Researcher: How does a nanobody hold a site that combines an exposed strand, hydrophobic side chains and acidic residues? Backbone groups need hydrogen-bond partners, greasy surfaces favor cover, and charges are costly to take out of water. The target is a bacterial anti-sigma factor antagonist.

Target sequence: MSSTVSVLQPSGILDSTKVESFRQQVEEALAAGADIVLVDLQDISFIDSSGLGALVVVLKKVRAVDRRMYICSVNDQVRMLFELTSMDQVFSVLADRAEFEAKVLNAAE

Starting nanobody: AVQLQASGGGFVQPGGSLRLSCAASGFTVSSYNIGWFRQAPGKEREFVSAIEGRDGSTYYADSVKGRFTISRDNSKNTVYLQMNSLRAEDTATYYCARTYLVENPNGDYFKPRNVWGQGTQVTVSS

The two are predicted to dock like this:
């Protein structure tokens, strides 16, 4: 099995205008054989309810094909949104790219 | 046991050639991304070349493009690195590893996994 990580780094506001493109990018990564999808939110300033819904939909798609998804670099608004909706219990959230590499890619096999 | 064995290193004059071999056991080499990395004394390990398992696509660091060729022989479960036009700066210990391909908006890169093959020394000196 190839070991491919696909990084998605949306920018600005993840809202209704961006959710279809974001979902399509995840589907394309999975079709190309990504084993791990990393959603890096370092360039995101705000996520509304449509953006949160897109994250849930893509998580379900990734899990349906027995792959893994991680989120990193959440800001205070996104962190509070995840906590208020209990998505912090659902998403695998890491501090940043360095933690992702250390805990996911460098883990002993 | 999963193993990678690198071999074929040696001493060579500038402009010379060497072929490195990376023999896989315990897994099918075409099912994984296999990469070559090198490390000179006192320097950080750097990416040299990789071949994707799924479609055989090949990748090269800018410093070796046009001089090095990676290939795979599935019947021997082995990956090769043909190194031509060798230079003093190619001197290093060469390692092969299963690797992650990280497809990143700012540039793709390869991250070696913790399962390493045995290194082989390449020394280029006049």

Modeller: Every verdict on binding here comes from scoring the interface of a predicted structure, so neither structures nor outcomes are measured. Numbering is sequential along each chain, with no antibody scheme. At the start, binder L101 and E103 in CDR3 pair their backbones with target S3, V5 and V7. Binder R98, K111 and R113 form salt bridges with glutamates near the target's C-terminus, while CDR1 and CDR2 reach its N-terminus.

Researcher: What does S31H+E103R do to the starting nanobody?

Modeller: It brings a large predicted gain and becomes the working design. In CDR1, H31 keeps the backbone hydrogen bond to target S2 and trades the one to M1 for packing. Binder R103, like the glutamate, rests on target T4 and pairs with V5 and V7. Reversing the charge may suit an acidic target, but neither substitution is isolated.

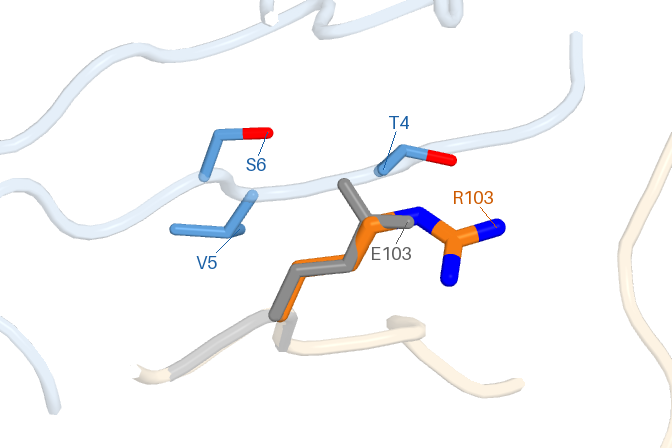
E103R beside target T4, V5 and S6, with the old side chain gray, the new one orange and target residues blue. Each close-up shows one of several predicted models, with close polar atoms joined by dashes; the description keeps to bonds found in a majority of the models.

Researcher: How about R98F+V102T, both in CDR3?

Modeller: That variant ranks far worse. Binder R98 forms a salt bridge with target E109, and binder V102 lies against target V5. Phenylalanine removes the charge and threonine adds polarity at a hydrophobic contact. Either could matter, but the variant cannot be placed reliably, so its contacts are unknown.

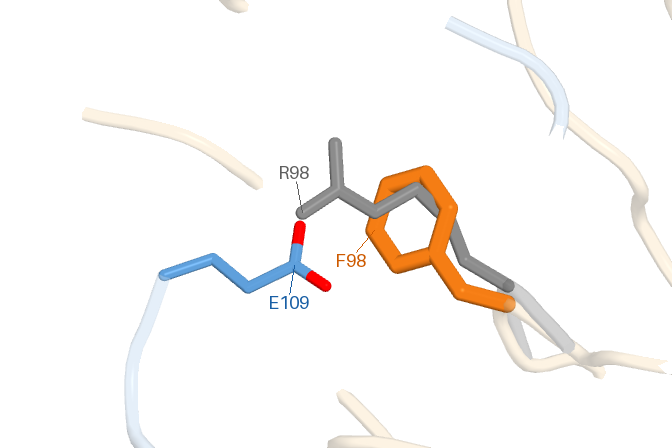
R98F near target E109, with the variant laid onto the earlier design's pose.

Researcher: And H31N+R103N?

Modeller: Predicted binding is about the same, so the working design stays. Binder N31 only grazes target M1 and S3. Binder N103 gives up packing on target T4 but keeps the backbone pairing. This suggests that neither the histidine ring nor a positive charge at 103 is essential here.

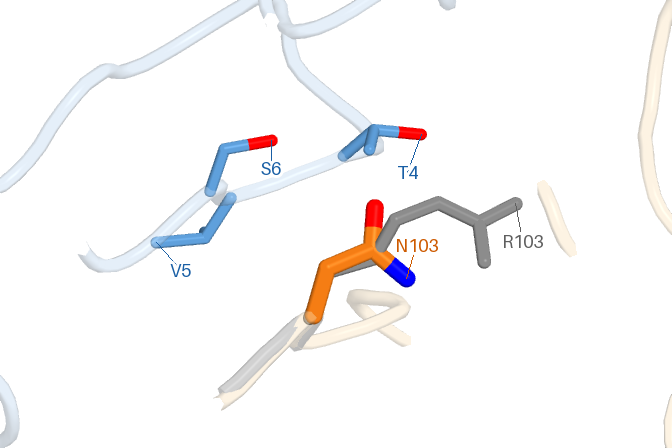
R103N alongside target T4, V5 and S6.

Researcher: What comes of V102I+K111I?

Modeller: It ranks level with the working design and is not kept. Binder I102 covers target V5 as valine does. Binder K111 only brushes the target helix in this working design, whereas I111 packs against target E101. Elsewhere, binder R54 gains a salt bridge to target D35 and binder Y100 a hydrogen bond to the target L105 backbone, without net benefit.

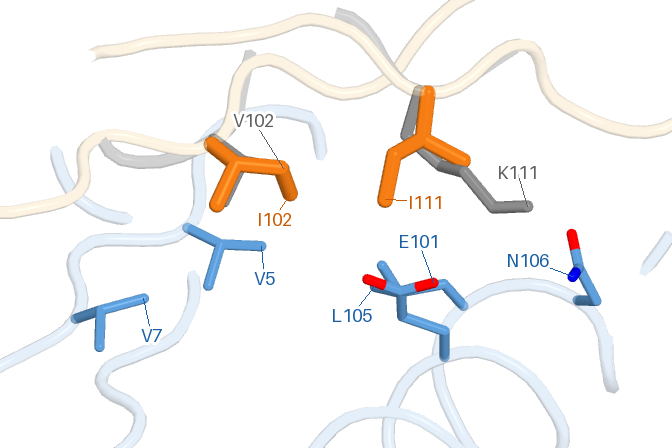
K111I and V102I with target V5, V7, E101, L105 and N106.

Researcher: Where does L101T+Y109W land?

Modeller: It scores far below the working design. Binder T101 retains the backbone bonds to target S3 and V5, while W109 replaces tyrosine's hydrogen bond to target E101 with packing. Losing leucine's hydrophobic bulk or that polar contact could be costly, though such modest contact changes do not readily explain so large a drop.

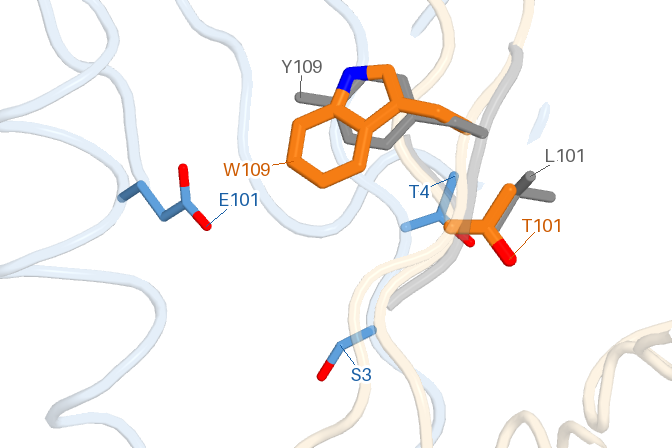
L101T and Y109W with target S3, T4 and E101.

Researcher: What about R113L alone?

Modeller: It is predicted to impair binding. Binder R113 links the target's two ends, hydrogen-bonding to S3 and forming a salt bridge with E109. Leucine can do neither and settles against target E101, L105 and N106. The pose shifts, CDR1 picks up hydrogen bonds to target E109, and binder R98 loses its salt bridge there.

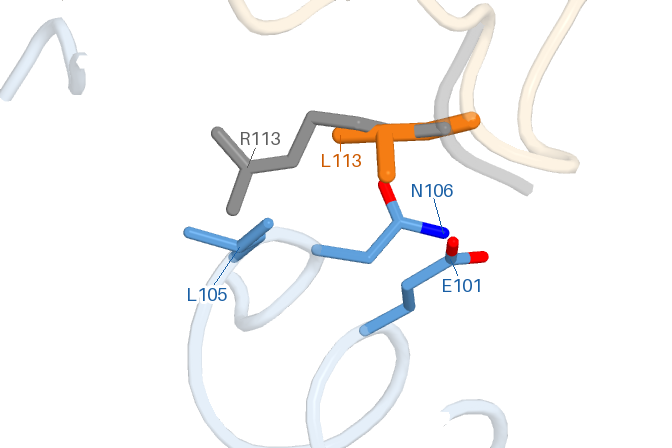
R113L with target E101, L105 and N106, the old binder laid onto the new pose.

Researcher: How does Y109R compare?

Modeller: The prediction is essentially unchanged, and tyrosine stays. Its hydrogen bond to target E101 becomes a salt bridge with arginine. Either polar partner seems acceptable, perhaps because the cost of stripping water from the charges offsets their attraction.

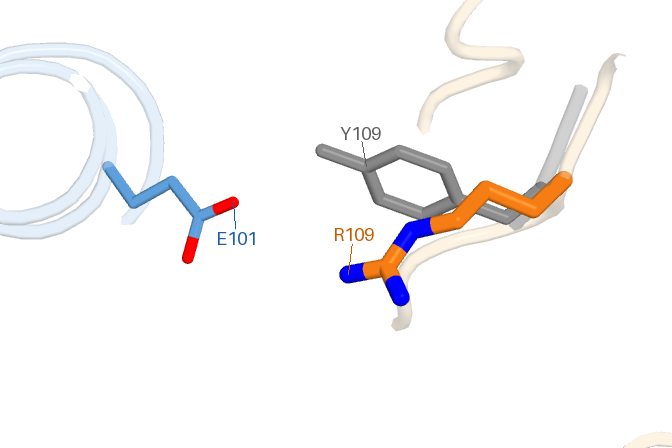
Y109R beside target E101.

Researcher: And the combination V29I+R113L?

Modeller: This is predicted to bind worse. Binder position 29 has no steady target contact with either side chain. Binder L113 again exchanges arginine's polar contacts for packing on the target helix, and the pose moves. The salt bridge from binder R98 goes, as does the backbone bond from binder L101 to target S3. The resemblance to R113L alone points to that substitution.

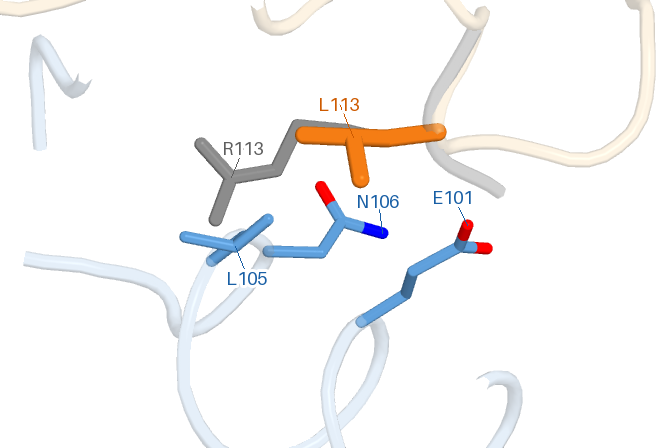
R113L among target E101, L105 and N106, with the old binder superimposed on the new pose.

Researcher: What happens with Y100L?

Modeller: There is no clear predicted change, and it is not adopted. Binder Y100 lies against target S3, V5 and L105, between strand and helix. Leucine keeps S3 and L105 but lets go of V5, while binder R113 gains a hydrogen bond to the target A107 backbone. A smaller hydrophobic residue appears tolerable.

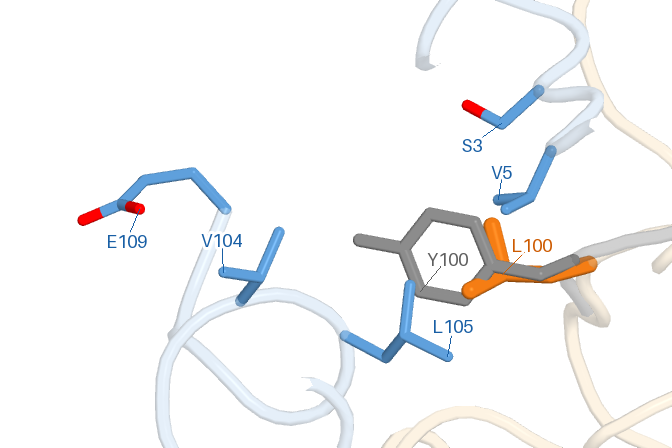
Y100L with target S3, V5, V104, L105 and E109.

Researcher: And Y100W at the same position?

Modeller: Tryptophan is predicted to improve binding and joins the working design. It keeps tyrosine's packing partners, reaches target I36 and hydrogen-bonds to the target L105 backbone. The larger ring probably fills the hydrophobic space between strand and helix more fully. As a lone substitution, it can take the credit.

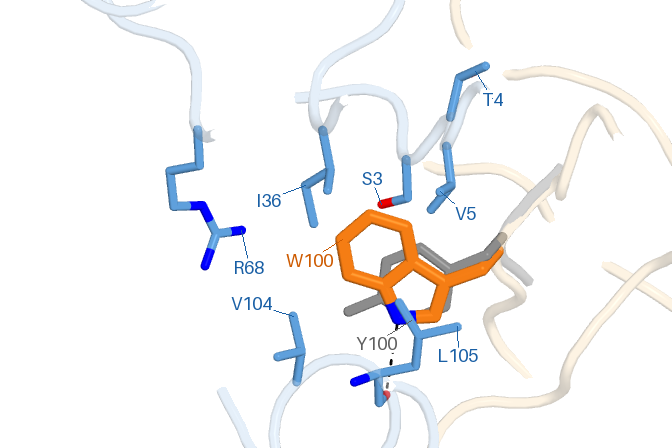
Y100W amid target S3, T4, V5, I36 and L105.

Researcher: What is the result of K111W+R113Y?

Modeller: A large predicted loss. In the working design, binder K111 now forms a salt bridge with target E101 and leans on L105, while binder R113 hydrogen-bonds to target S3. Tryptophan finds no stable contact, and tyrosine merely skims target N106. The pose shifts and binder Y109 loses its bond to target E101. Rigid rings seem poor replacements for this flexible, charged pair.

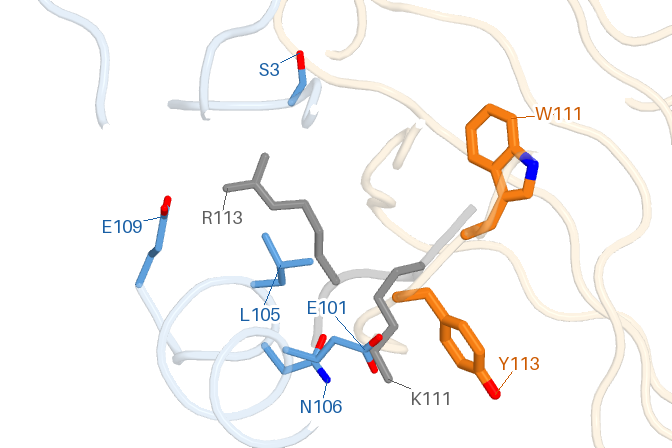
K111W and R113Y with target S3, E101, L105, N106 and E109.

Researcher: How does R113L fare with binder W100 in place?

Modeller: Here it ranks about the same, and arginine is retained. Leucine loses the hydrogen bond to target S3 and makes no lasting contact. Binder R113 already lacks its salt bridge to target E109 in this background, so there may be less to lose than before.

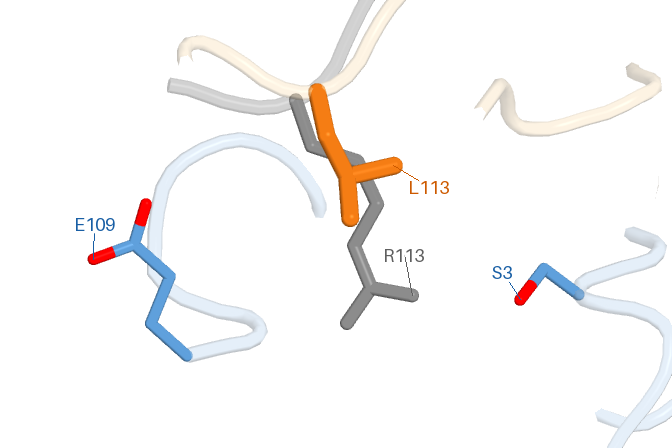
R113L near target S3 and E109.

Researcher: What about V102M+N104T?

Modeller: The pair ranks better and is carried forward. Binder M102 still covers target V5 and also reaches L105. Binder T104 exchanges asparagine's hydrogen bond to target R97 for packing on V7. Binder L101 and R103 gain packing on target T4, while binder Y109 and K111 lose their polar bonds to target E101. Broader packing plausibly outweighs those losses, though the substitutions' shares are unknown.

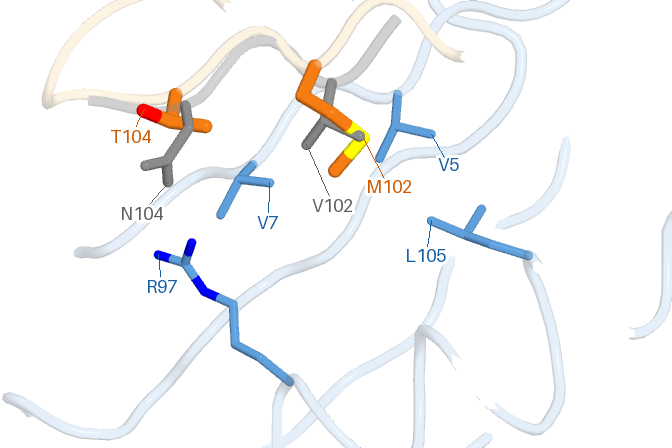
V102M and N104T with target V5, V7, R97 and L105.

Researcher: How does Y32F+M102T do?

Modeller: It is predicted to bind far worse. Binder position 32 hardly meets target M1 and S3 with either ring. Binder T102 keeps target V5 but loses L105, and packing by binder R103, P105 and K111 recedes, although the polar bonds to target E101 return. Both variants with threonine at 102 fare badly, which casts suspicion on it, but each carries another substitution.

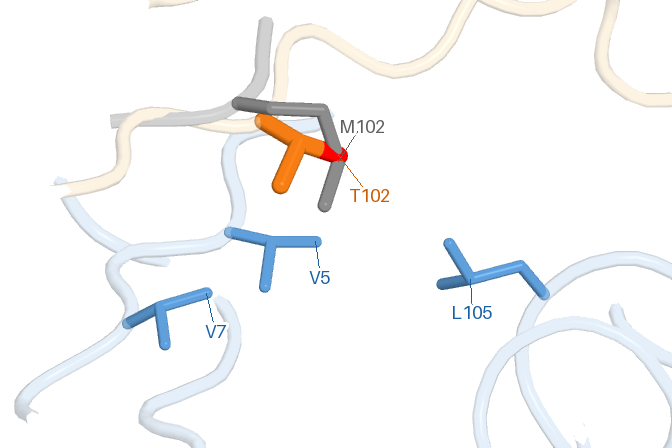
M102T beside target V5, V7 and L105.

Researcher: And R103L?

Modeller: It scores far below the working design. Leucine preserves the backbone pairing and the contact with target T4, even adding S6. Yet the pose shifts, binder T104 and P105 leave target V7, and binder R113 loses its bond to target S3. Since asparagine is tolerated in an earlier pair, this position may prefer polarity without requiring charge.

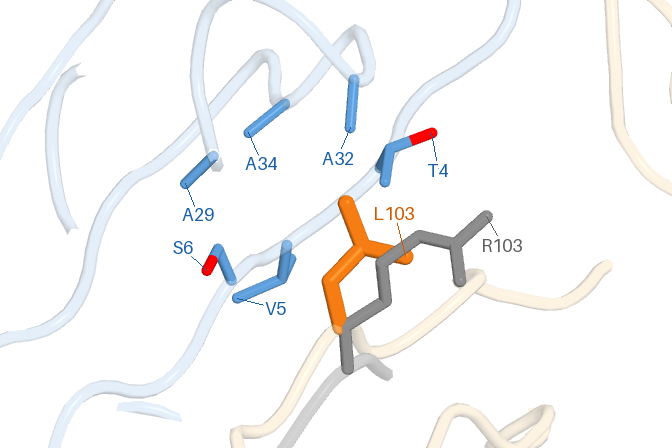
R103L with target T4, V5, S6, A29, A32 and A34.

Researcher: What does R54T+T104V give?

Modeller: A predicted loss. In CDR2, R54 forms a salt bridge with target D35 and hydrogen-bonds to target T4 and the G33 backbone. The short threonine only rests on target S2. Binder V104 keeps the contact with target V7, though binder P105 loses it. The missing arginine network is a likely cause, but it is not isolated.

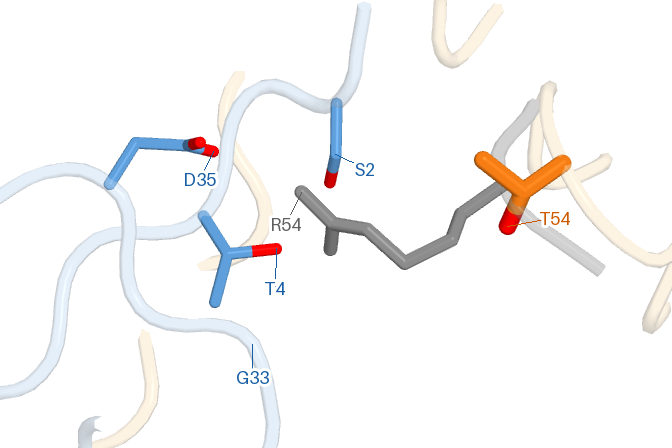
R54T with target S2, T4, G33 and D35.

Researcher: What about N114F?

Modeller: The variant ranks worse. Binder N114 sits against target E109 and hydrogen-bonds to it through its own backbone, whereas phenylalanine holds no steady contact. The bulky ring may not fit that arrangement, and a restored salt bridge from binder K111 to target E101 does not compensate.

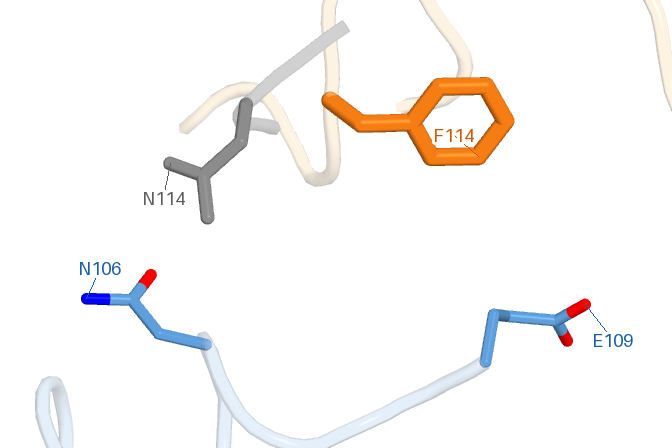
N114F near target N106 and E109.

Researcher: And P105V+R113T?

Modeller: Together they are predicted to impair binding. Proline's packing on target V7 dwindles to a glancing touch with valine. Binder T113 loses arginine's contacts with target S3 and E109 and scarcely reaches L105 and N106. Because leucine at 113 is tolerated once W100 is present, losing proline's shape may matter, though this pair cannot settle it.

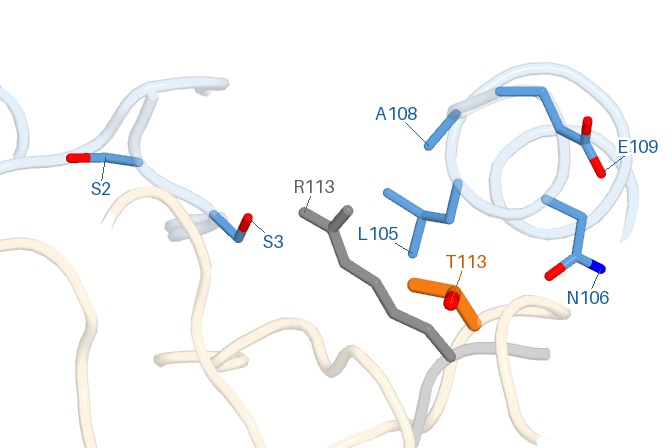
R113T with target S3, L105, N106 and E109.

Researcher: Which design is best overall?

Modeller: The one carrying S31H+Y100W+V102M+E103R+N104T. It ranks far better than the start, and its interface is predicted with confidence.

Final sequence: AVQLQASGGGFVQPGGSLRLSCAASGFTVSHYNIGWFRQAPGKEREFVSAIEGRDGSTYYADSVKGRFTISRDNSKNTVYLQMNSLRAEDTATYYCARTWLMRTPNGDYFKPRNVWGQGTQVTVSS

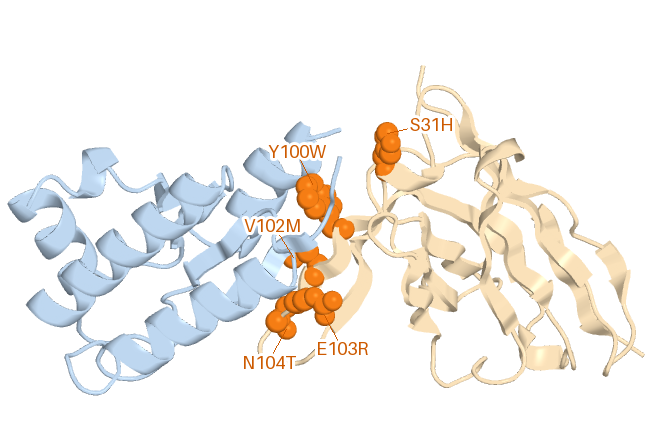
The whole final complex, with the target pale blue, the binder pale orange and side chains that differ from the start as orange spheres.

Researcher: What does this target want from a binder?

Modeller: The predictions favor a CDR3 whose backbone at 101 and 103 pairs with target S3, V5 and V7, with large hydrophobic side chains spanning target V5 and L105. Tryptophan at binder 100 has the clearest support, while methionine at 102 and threonine at 104 are supported as a pair. Binder L101 and P105 add packing along the strand, and 103 appears best kept polar.

Around that core, they favor keeping binder R54 and R98 opposite target D35 and E109, and a small polar residue at binder 114. Arginine at 113 seems most valuable when it bridges to target E109, whereas extra polar bonds to target E101 bring no evident advantage. They disfavor leucine at 103 and phenylalanine at 114 and, on evidence from paired substitutions only, threonine at 101 or 102 and aromatic rings at both 111 and 113.